Engineer: The target is an IclR family transcriptional regulator from Gammaproteobacteria, and the binder is a nanobody. Both are numbered sequentially along the chains shown.
Target sequence: NVSIRSIAHPYMKNLADYAGAAVALATRDRLNMIYLDVVQGKGNMTMRRQVGTYLPIHLSSMGRACLAAMPEDEREFLLNAIRNKHKEDWIKINRDLDKAFKDYQDFGYCFSIGEWHKDVNSVAVPLIHEQHGLLVFNCGGPSFIMNREKLEEDIAPRLLHMVNN
Starting nanobody: QVQLVESGGGLVQAGGSLRLSCGASGTISIFYRLGWYRQASGKQRELVASITSSGATRYADSVKGRFTISRDNAKNTVYLQMNSLKPEDTAVYYCKAVDLLPDDTEYYWGQGTQVTVSS

Modelled complex:
């Protein structure tokens, strides 16, 4: 339990320093993602990324990766819950999630490009851990620094490598 | 030194096909991502298609269903099969390679090859 944060933290720090951005570890709580650890890289912009912070599962890169990686029956249950909570927006939400699920199938990662906050972009990779269940790592920061191209060509493959090794 | 050389461009009638090739020299490394970009006169360069070393592909919406990207890792070569060409596809096409190194990411570009589609 506590050992996963201790084991992951140094790797998270290395990536955060490389990217000049934040790297976080999260798990799901109902229809939100909760940070278990947050590591800020070298640099000066650090805001509101703390343990215990909640992010909506359908808008965050971490939530999208979590939904993509979980068993189908659990995913369908949660998708129905999201639909019931967000009926007016469901068509757009479902379309955005389908794009994220395809990215996961094709590449192993999911993005959130200004979709949670217009000034924040991030990419996330899930990890199915034998002891701790489904965990998710992400890397993100201000949209003008962490643009889509940088996230996909530079950050995502390194995040994937970190998680898979 | 890594050099990317495009070939296969030219003049073609609307509705026709072309196959672009881009070969890499100066390295034996397998690039993480290879791609094709294009730049029409007076416009910004845009992604046309990309492919990772594992074969995952991405396409611009304007070319989906008409263009196919593929790669040969043994030859360090990427291809773009362009079918059902339109005058709007007229541009200089550039090859791009992304090389993931342990502590850095390097980007390489070809010199470009002209594709002209006549009506």
């Amino acid at each position: 339990n506590v050992s996963i944060r201790s084991i992951a933290h140094p790797y998270m720090k290395n990536l955060a320093d490389y990217a000049g951005a934040a790297v976080a570890l999260a798990t799901r709580d109902r229809l939100n993602m909760i940070y278990l650890d947050v590591v800020q890289g070298k640099g000066n912009m650090t805001m509101r990324r703390q343990v215990g912070t909640y992010l909506p599962i359908h808008l965050s890169s971490m939530g999208r990766a979590c939904l993509a990686a979980m068993p189908e029956d659990e995913r369908e249950f949660l998708l129905n819950a999201i639909r019931n909570k967000h009926k007016e927006d469901w068509i757009k939400i479902n379309r955005d999630l389908d794009k994220a699920f395809k990215d996961y199938q094709d590449f192993g990662y999911c993005f959130s490009i200004g979709e949670w906050h217009k000034d924040v972009n991030s990419v996330a990779v899930p990890l199915i851990h034998e002891q701790h269940g489904l965990l998710v790592f992400n890397c993100g920061g201000p949209s003008f620094i962490m643009n889509r191209e940088k996230l996909e060509e530079d950050i995502a493959p390194r995040l994937l490598h970190m998680v898979n090794n | 030194q890594v050099q990317l050389v495009e070939s296969g461009g030219g003049l073609v009638q609307a509705g026709g096909s072309l196959r672009l090739s881009c070969g890499a020299s100066g390295t034996i490394s397998i690039f993480y991502r290879l791609g094709w970009y294009r730049q029409a006169s007076g416009k910004q360069r845009e992604l046309v298609a990309s492919i990772t070393s594992s074969g995952a592909t991405r396409y611009a919406d304007s070319v989906k269903g008409r263009f196919t990207i593929s790669r040969d890792n043994a030859k360090n070569t990427v291809y773009l099969q362009m079918n059902s060409l339109k005058p709007e596809d007229t541009a200089v096409y550039y090859c791009k390679a992304v090389d993931l190194l342990p502590d850095d990411t390097e980007y390489y570009w070809g010199q470009g090859t002209q594709v002209t589609v006549s009506s």
The structures and the changes in binding discussed here are all a computational model's predictions; none of them has been observed in an experiment.

Engineer: Round one pairs R58K in CDR2 with L101I in CDR3. The binder's Arg58 forms salt bridges with the target's Asp103 and Glu152 and lies against Phe107, with the target's Arg148 nearby as a like charge. Leu101 gives a backbone hydrogen bond to the target's Arg158. True or false: compared with the running best, here the starting design, the pair changes predicted binding very little.

Analyst: False; predicted binding deteriorates, by a large margin. The model no longer settles on a reliable placement, so there are no new contacts to read. Lysine keeps the positive charge but may serve two acids less well than arginine. The pair doesn't show which substitution does the damage.

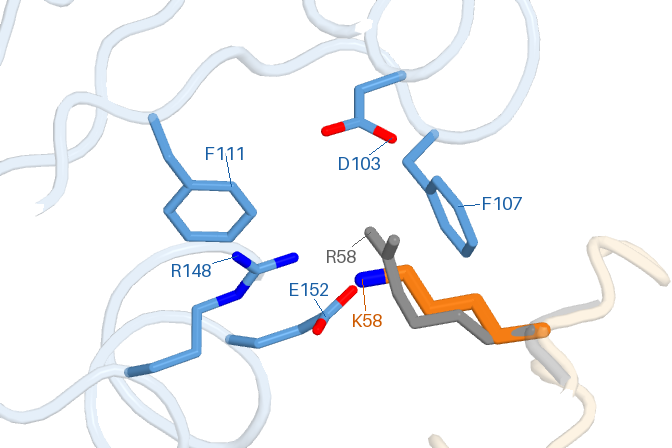
R58K, with the old side chain in gray, the new one in orange and the target's Asp103, Phe107, Phe111, Arg148 and Glu152 in blue, laid onto the earlier design's pose. Each close-up shows one of several predicted models, with close polar atoms joined by dashes; some don't hold up in repeat predictions, and the text doesn't count them.

Engineer: So the starting design stays. Next, Y32F in CDR1 with K96R in CDR3. Tyr32 rests on the target's Pro157, and Lys96 forms salt bridges with Glu149 and Glu153. Claim: this variant and the running best are predicted to bind about equally. True or false?

Analyst: False; the variant is predicted to bind far worse, again without a dependable pose. The contacts don't explain it: phenylalanine keeps the aromatic ring, and arginine keeps the charge. Either change, or both, could be responsible.

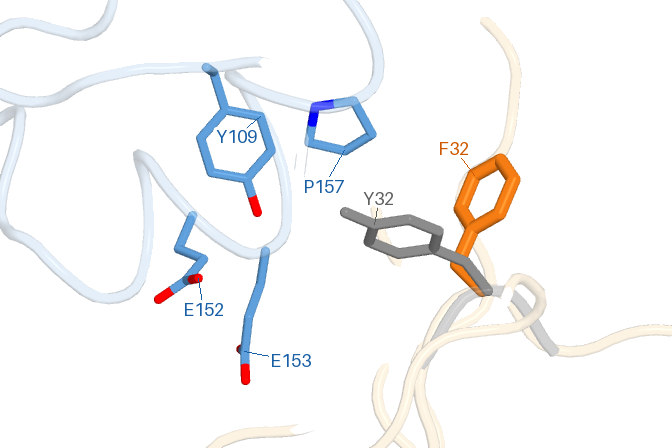
Y32F beside the target's Tyr109, Glu152, Glu153 and Pro157, laid onto the earlier design's pose.

Engineer: The starting design is still the running best. Now R58G with L101R. Arg58 has the same salt bridges to Asp103 and Glu152, and Leu101 the same backbone bond to Arg158. Hypothetically, would this make the binder worse or better in the predictions?

Analyst: Worse, and by a lot; the predicted placement is unreliable. Glycine has no side chain to answer Asp103 and Glu152, which probably hurts. L101R changes at the same time, though, so the blame can't be assigned.

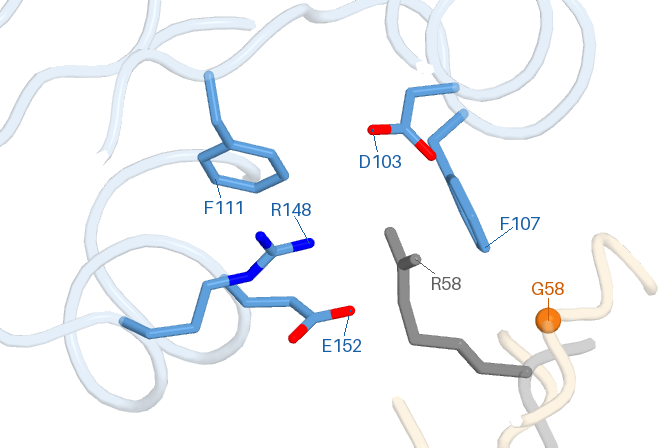
R58G beside the target's Asp103, Phe107, Phe111, Arg148 and Glu152.

Engineer: The same running best, then, with T52S in CDR2 and P102Q in CDR3. Thr52 sits against the target's Phe107, while Pro102 only grazes Arg158. Quick question: does the pair improve predicted binding?

Analyst: No, it is predicted to bind far worse, and no trustworthy interface emerges. Serine lacks threonine's methyl group, so it offers Phe107 a little less nonpolar surface. That seems a small loss for so large a drop, and the role of P102Q is unresolved.

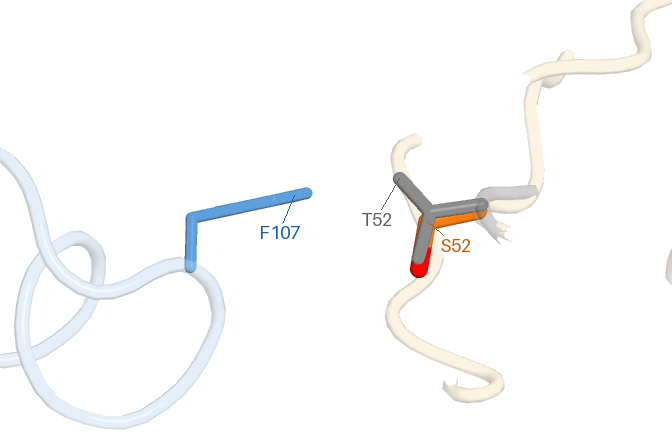
T52S beside the target's Phe107, laid onto the earlier design's pose.

Engineer: The starting design holds. Next is a single substitution, D104T in CDR3. Asp104 makes a backbone hydrogen bond to the target's Arg158. True or false: it changes predicted binding very little compared with the running best.

Analyst: False; predicted binding improves, and D104T becomes the running best. Thr104 keeps the backbone bond to Arg158. Elsewhere, the binder's Arg33 moves its salt bridge from Glu152 to Glu153 and gives up its hydrogen bond to Tyr109. One plausible reason is that the swap removes a negative charge from a binder facing many acidic residues.

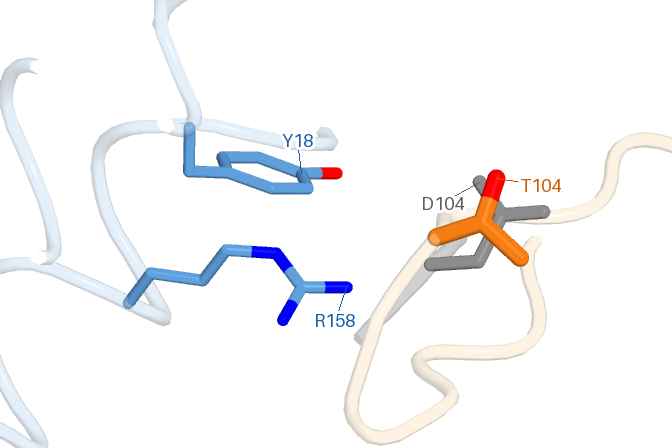
D104T beside the target's Tyr18 and Arg158.

Engineer: Building on D104T, round six tries A56T and T57W, both in CDR2. Ala56 lies against the target's Phe107, and Thr57 is only at its edge. Claim: this variant and the running best are predicted to bind about equally. True or false?

Analyst: False; the variant is predicted to bind worse. Thr56 reaches Asp106 as well as Phe107, but Trp57 still has only marginal contact with Phe107, and the binder's Thr52 loses its own contact there. Arg33 returns to Glu152 and Tyr109. Perhaps the added bulk disturbs the fit around Phe107 without earning much contact, though the two changes aren't separated.

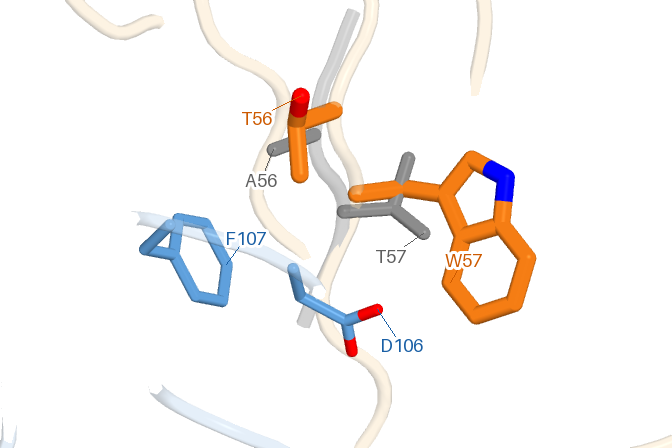
A56T and T57W beside the target's Asp106 and Phe107.

Engineer: D104T remains the running best. Now L101K with D103R, both in CDR3. Leu101 gives a backbone hydrogen bond to Arg158, and Asp103 has slight contact with the target's Tyr18. Hypothetically, would this make predicted binding worse or better?

Analyst: Better, so both substitutions are carried forward. The listed contacts hardly change: Lys101 keeps the backbone bond, and Arg103 still only skims Tyr18. A likely reason is overall charge, since the pair removes one negative charge and adds two positive ones opposite an acidic surface. The gain belongs to the pair, not to either member.

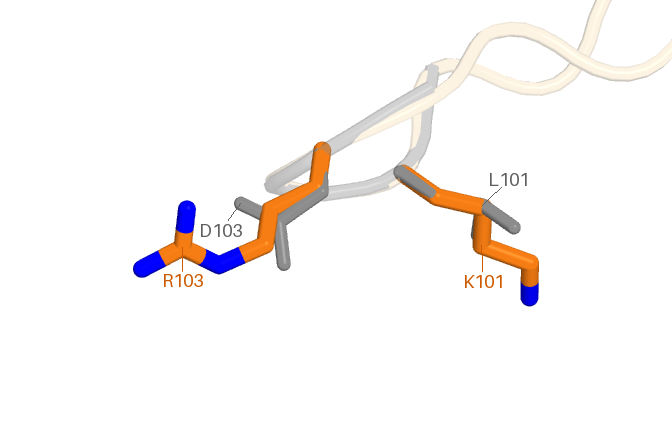
L101K and D103R, with no target residue close enough to be drawn.

Engineer: On that new background, T57W returns, this time with V98L in CDR3. Thr57 skirts the target's Phe107, and Val98 rests against Glu153. Quick question: does the pair improve predicted binding?

Analyst: No, it is predicted to bind far worse, with no pose worth interpreting. Valine to leucine is a modest change in size, while tryptophan is a large one, so bulk at position 57 is a reasonable suspect. T57W has now been in two losing pairs, but never alone.

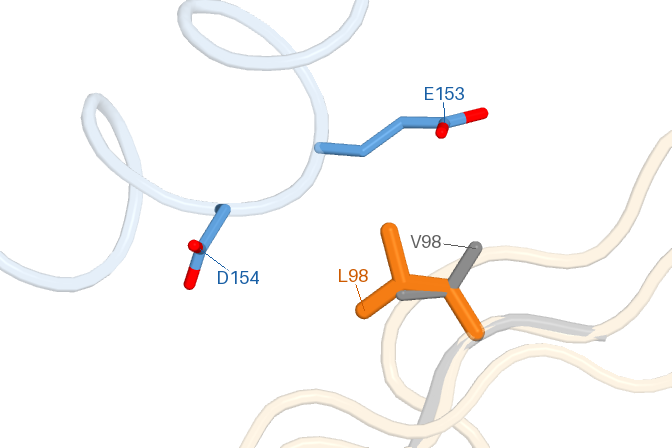
V98L beside the target's Glu153 and Asp154, laid onto the earlier design's pose.

Engineer: The running best is unchanged. Round nine combines Y32R in CDR1 with Y107G in CDR3. Tyr32 now touches the target's Glu153 and Pro157, and Tyr107 lies on Glu153. True or false: predicted binding changes very little compared with the running best.

Analyst: False; predicted binding deteriorates sharply, and the pose can't be relied on. Two aromatic side chains disappear together. Arginine could suit Glu153, but it doesn't replace an aromatic ring beside Pro157. Which loss matters more is open.

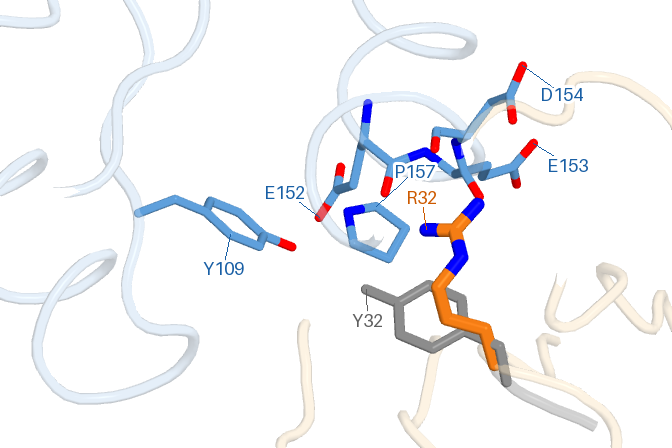
Y32R beside the target's Tyr109, Glu152, Glu153, Asp154 and Pro157, laid onto the earlier design's pose.

Engineer: Then position 107 by itself: Y107R, replacing the tyrosine that lies on the target's Glu153. Claim: this variant and the running best are predicted to bind about equally. True or false?

Analyst: True, about equally, so the running best keeps Tyr107. Arg107 exchanges the tyrosine's contact for a salt bridge with the same Glu153. The new charge pairing probably makes up for the lost aromatic surface.

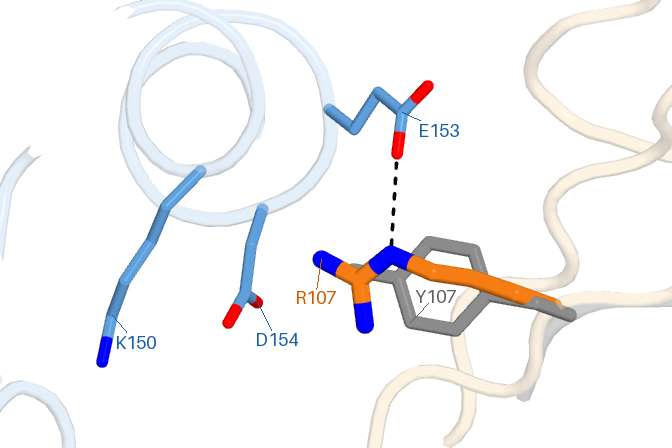
Y107R beside the target's Lys150, Glu153 and Asp154.

Engineer: Another single substitution, T105E in CDR3. Thr105 hydrogen-bonds to the target's Tyr18, Asp154 and Arg158. Hypothetically, would it make predicted binding worse or better?

Analyst: Worse, by a large margin, and the predicted placement becomes unreliable. Nothing else changes, so this result belongs to T105E. Glutamate could attract Arg158, but it also puts a negative charge beside Asp154, and that repulsion may dominate.

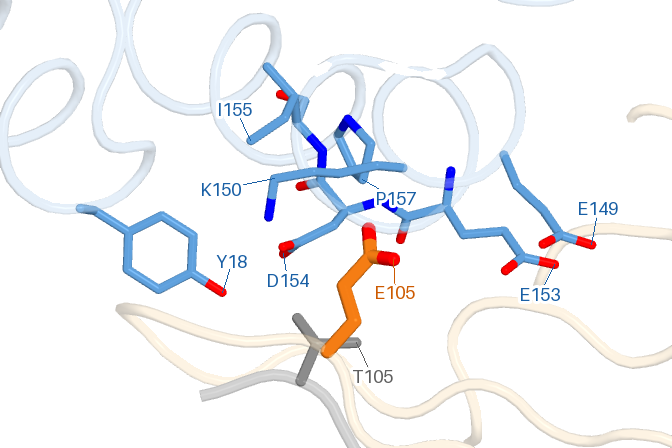
T105E beside the target's Tyr18, Glu149, Lys150, Glu153, Asp154, Ile155 and Pro157, laid onto the earlier design's pose.

Engineer: Thr105 stays. Next, R58L with K101R. Arg58 still bridges Asp103 and Glu152 and lies along Phe107; Lys101 supplies the backbone bond to Arg158. Quick question: does the pair improve predicted binding?

Analyst: No, it is predicted to bind far worse, without a usable pose. Leucine could still meet Phe107, but it can't pair with the two acids. K101R keeps its charge, which makes R58L the likelier culprit, though not a proven one.

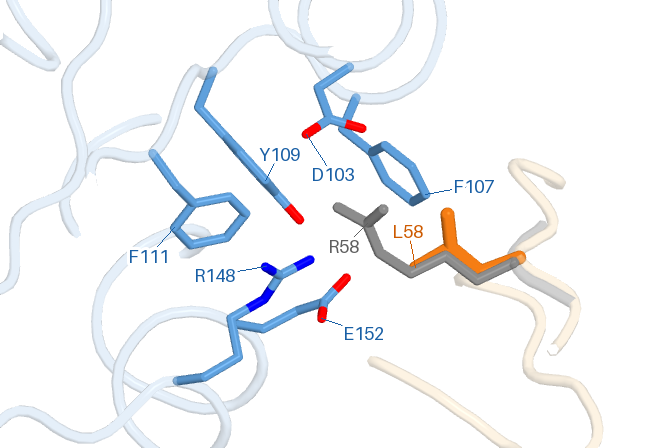
R58L beside the target's Asp103, Phe107, Tyr109, Phe111, Arg148 and Glu152, laid onto the earlier design's pose.

Engineer: Back to position 105 with T105G alone, on the unchanged running best. Thr105 has those hydrogen bonds to Tyr18, Asp154 and Arg158. True or false: predicted binding changes very little.

Analyst: False; predicted binding deteriorates greatly, and the model is unsure where the binder sits. Glycine has no side chain to hydrogen-bond with, which is probably the cost. Together with T105E, this points to a need for a side chain that is polar but not negative.

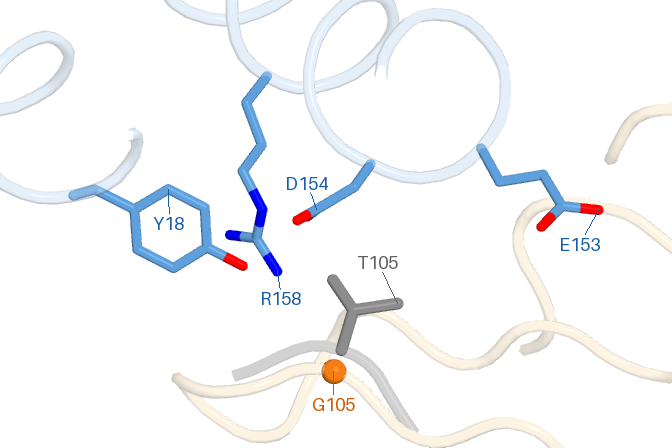
T105G beside the target's Tyr18, Glu153, Asp154 and Arg158, laid onto the earlier design's pose.

Engineer: Round fourteen pairs V98I with T104P in CDR3. Val98 lies against Glu153, and Thr104 makes a backbone hydrogen bond to Arg158. Claim: this variant and the running best are predicted to bind about equally. True or false?

Analyst: False; the variant is predicted to bind better and becomes the running best. Ile98 keeps the contact with Glu153. Pro104 gives up the backbone bond but now meets Tyr18. Lys101 loses its backbone bond to Arg158 as well, and Arg33 goes back to Glu152 and Tyr109. Proline's nonpolar surface against Tyr18 may outweigh the lost bonds, but V98I could contribute too.

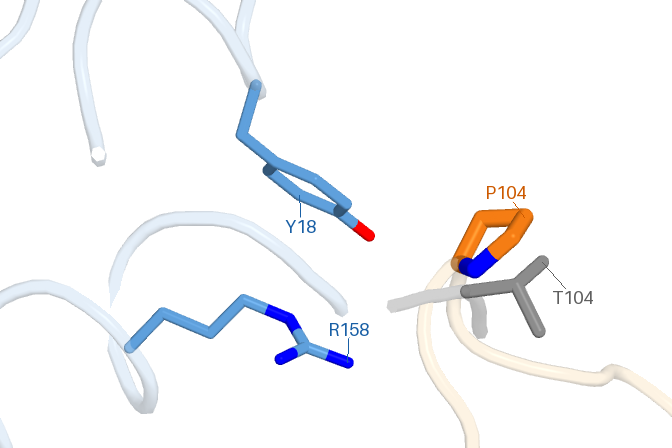
T104P beside the target's Tyr18 and Arg158.

Engineer: From there, A56E in CDR2 with P104Y in CDR3. Ala56 touches the target's Phe107, and Pro104 touches Tyr18. Hypothetically, would this make predicted binding worse or better?

Analyst: Worse, and heavily so, with no interface to trust. Glutamate at 56 would bring a negative charge near Asp106, which Thr56 reached earlier, so repulsion is plausible. P104Y may also contribute; the pair can't say.

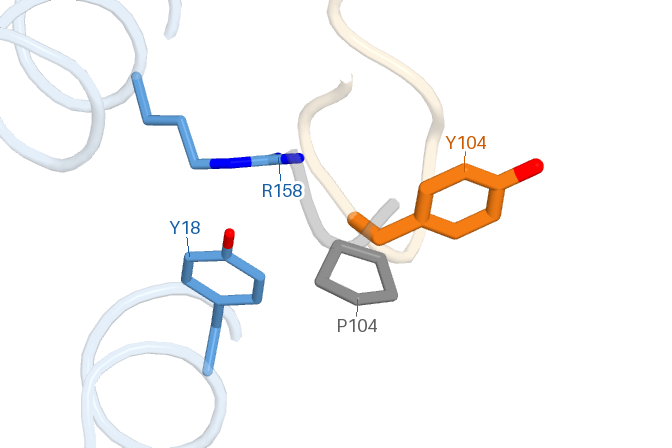
P104Y beside the target's Tyr18 and Arg158.

Engineer: The running best stands. Now R103Q with Y107E. Arg103 hydrogen-bonds to Asn14, both side chain and backbone, and lies on Tyr18, despite the like charge of Arg158 nearby. Tyr107 only brushes Glu153 and Asp154. Quick question: does the pair improve predicted binding?

Analyst: No, it is predicted to bind far worse, and the pose is lost. Glutamate at 107 would face two acids, whereas arginine there was tolerated on an earlier background. Glutamine also gives up the charge at 103, so the blame stays shared.

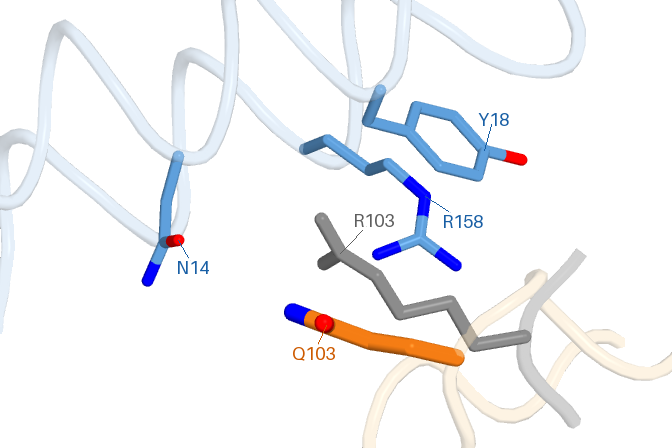
R103Q beside the target's Asn14, Tyr18 and Arg158.

Engineer: Which design finishes as the overall best?

Analyst: The V98I and T104P variant, which also carries L101K and D103R. Against the start, position 104 has gone from aspartate through threonine to proline. It is predicted to bind far better than the starting design, with a confidently modelled interface.
Final nanobody: QVQLVESGGGLVQAGGSLRLSCGASGTISIFYRLGWYRQASGKQRELVASITSSGATRYADSVKGRFTISRDNAKNTVYLQMNSLKPEDTAVYYCKAIDLKPRPTEYYWGQGTQVTVSS

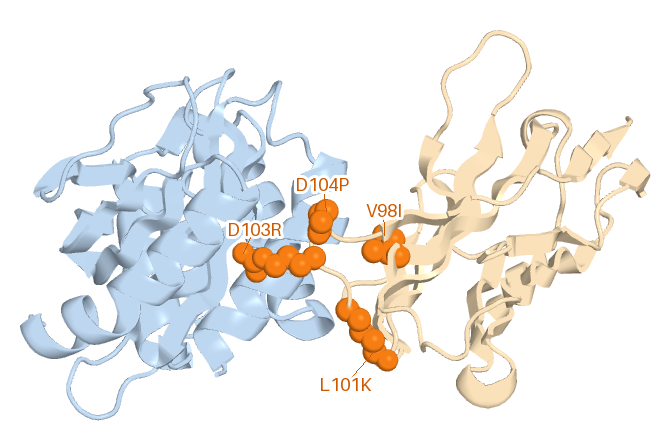
The whole final complex, with the target in pale blue, the binder in pale orange and the side chains that differ from the start as orange spheres.

Engineer: What does this target want from a binder?

Analyst: The predictions favor positive charge facing its acidic helices. In the final model, Arg58 bridges Asp103 and Glu152, Arg33 pairs with Glu152, and Lys96 pairs with Glu149 and Glu153. Keep Arg58: lysine, glycine and leucine all came with large losses, though always alongside a change at 101. Arg33 was never varied, and K96R failed only in a pair.

Position 105 gives the clearest lesson: keep threonine, a small polar side chain that can hydrogen-bond to Tyr18, Asp154 and Arg158, and avoid glutamate or glycine. At 104, avoid aspartate; threonine improved on it alone, and proline against Tyr18 did better still alongside V98I. Lysine at 101 and arginine at 103 are favored as a pair.

Tyrosine or arginine suits 107. Keep Tyr32 near Pro157, and small residues at 52 and 56 around Phe107, though the evidence there comes only from pairs. Be wary of tryptophan at 57, and of new negative charge at 56, 105 or 107.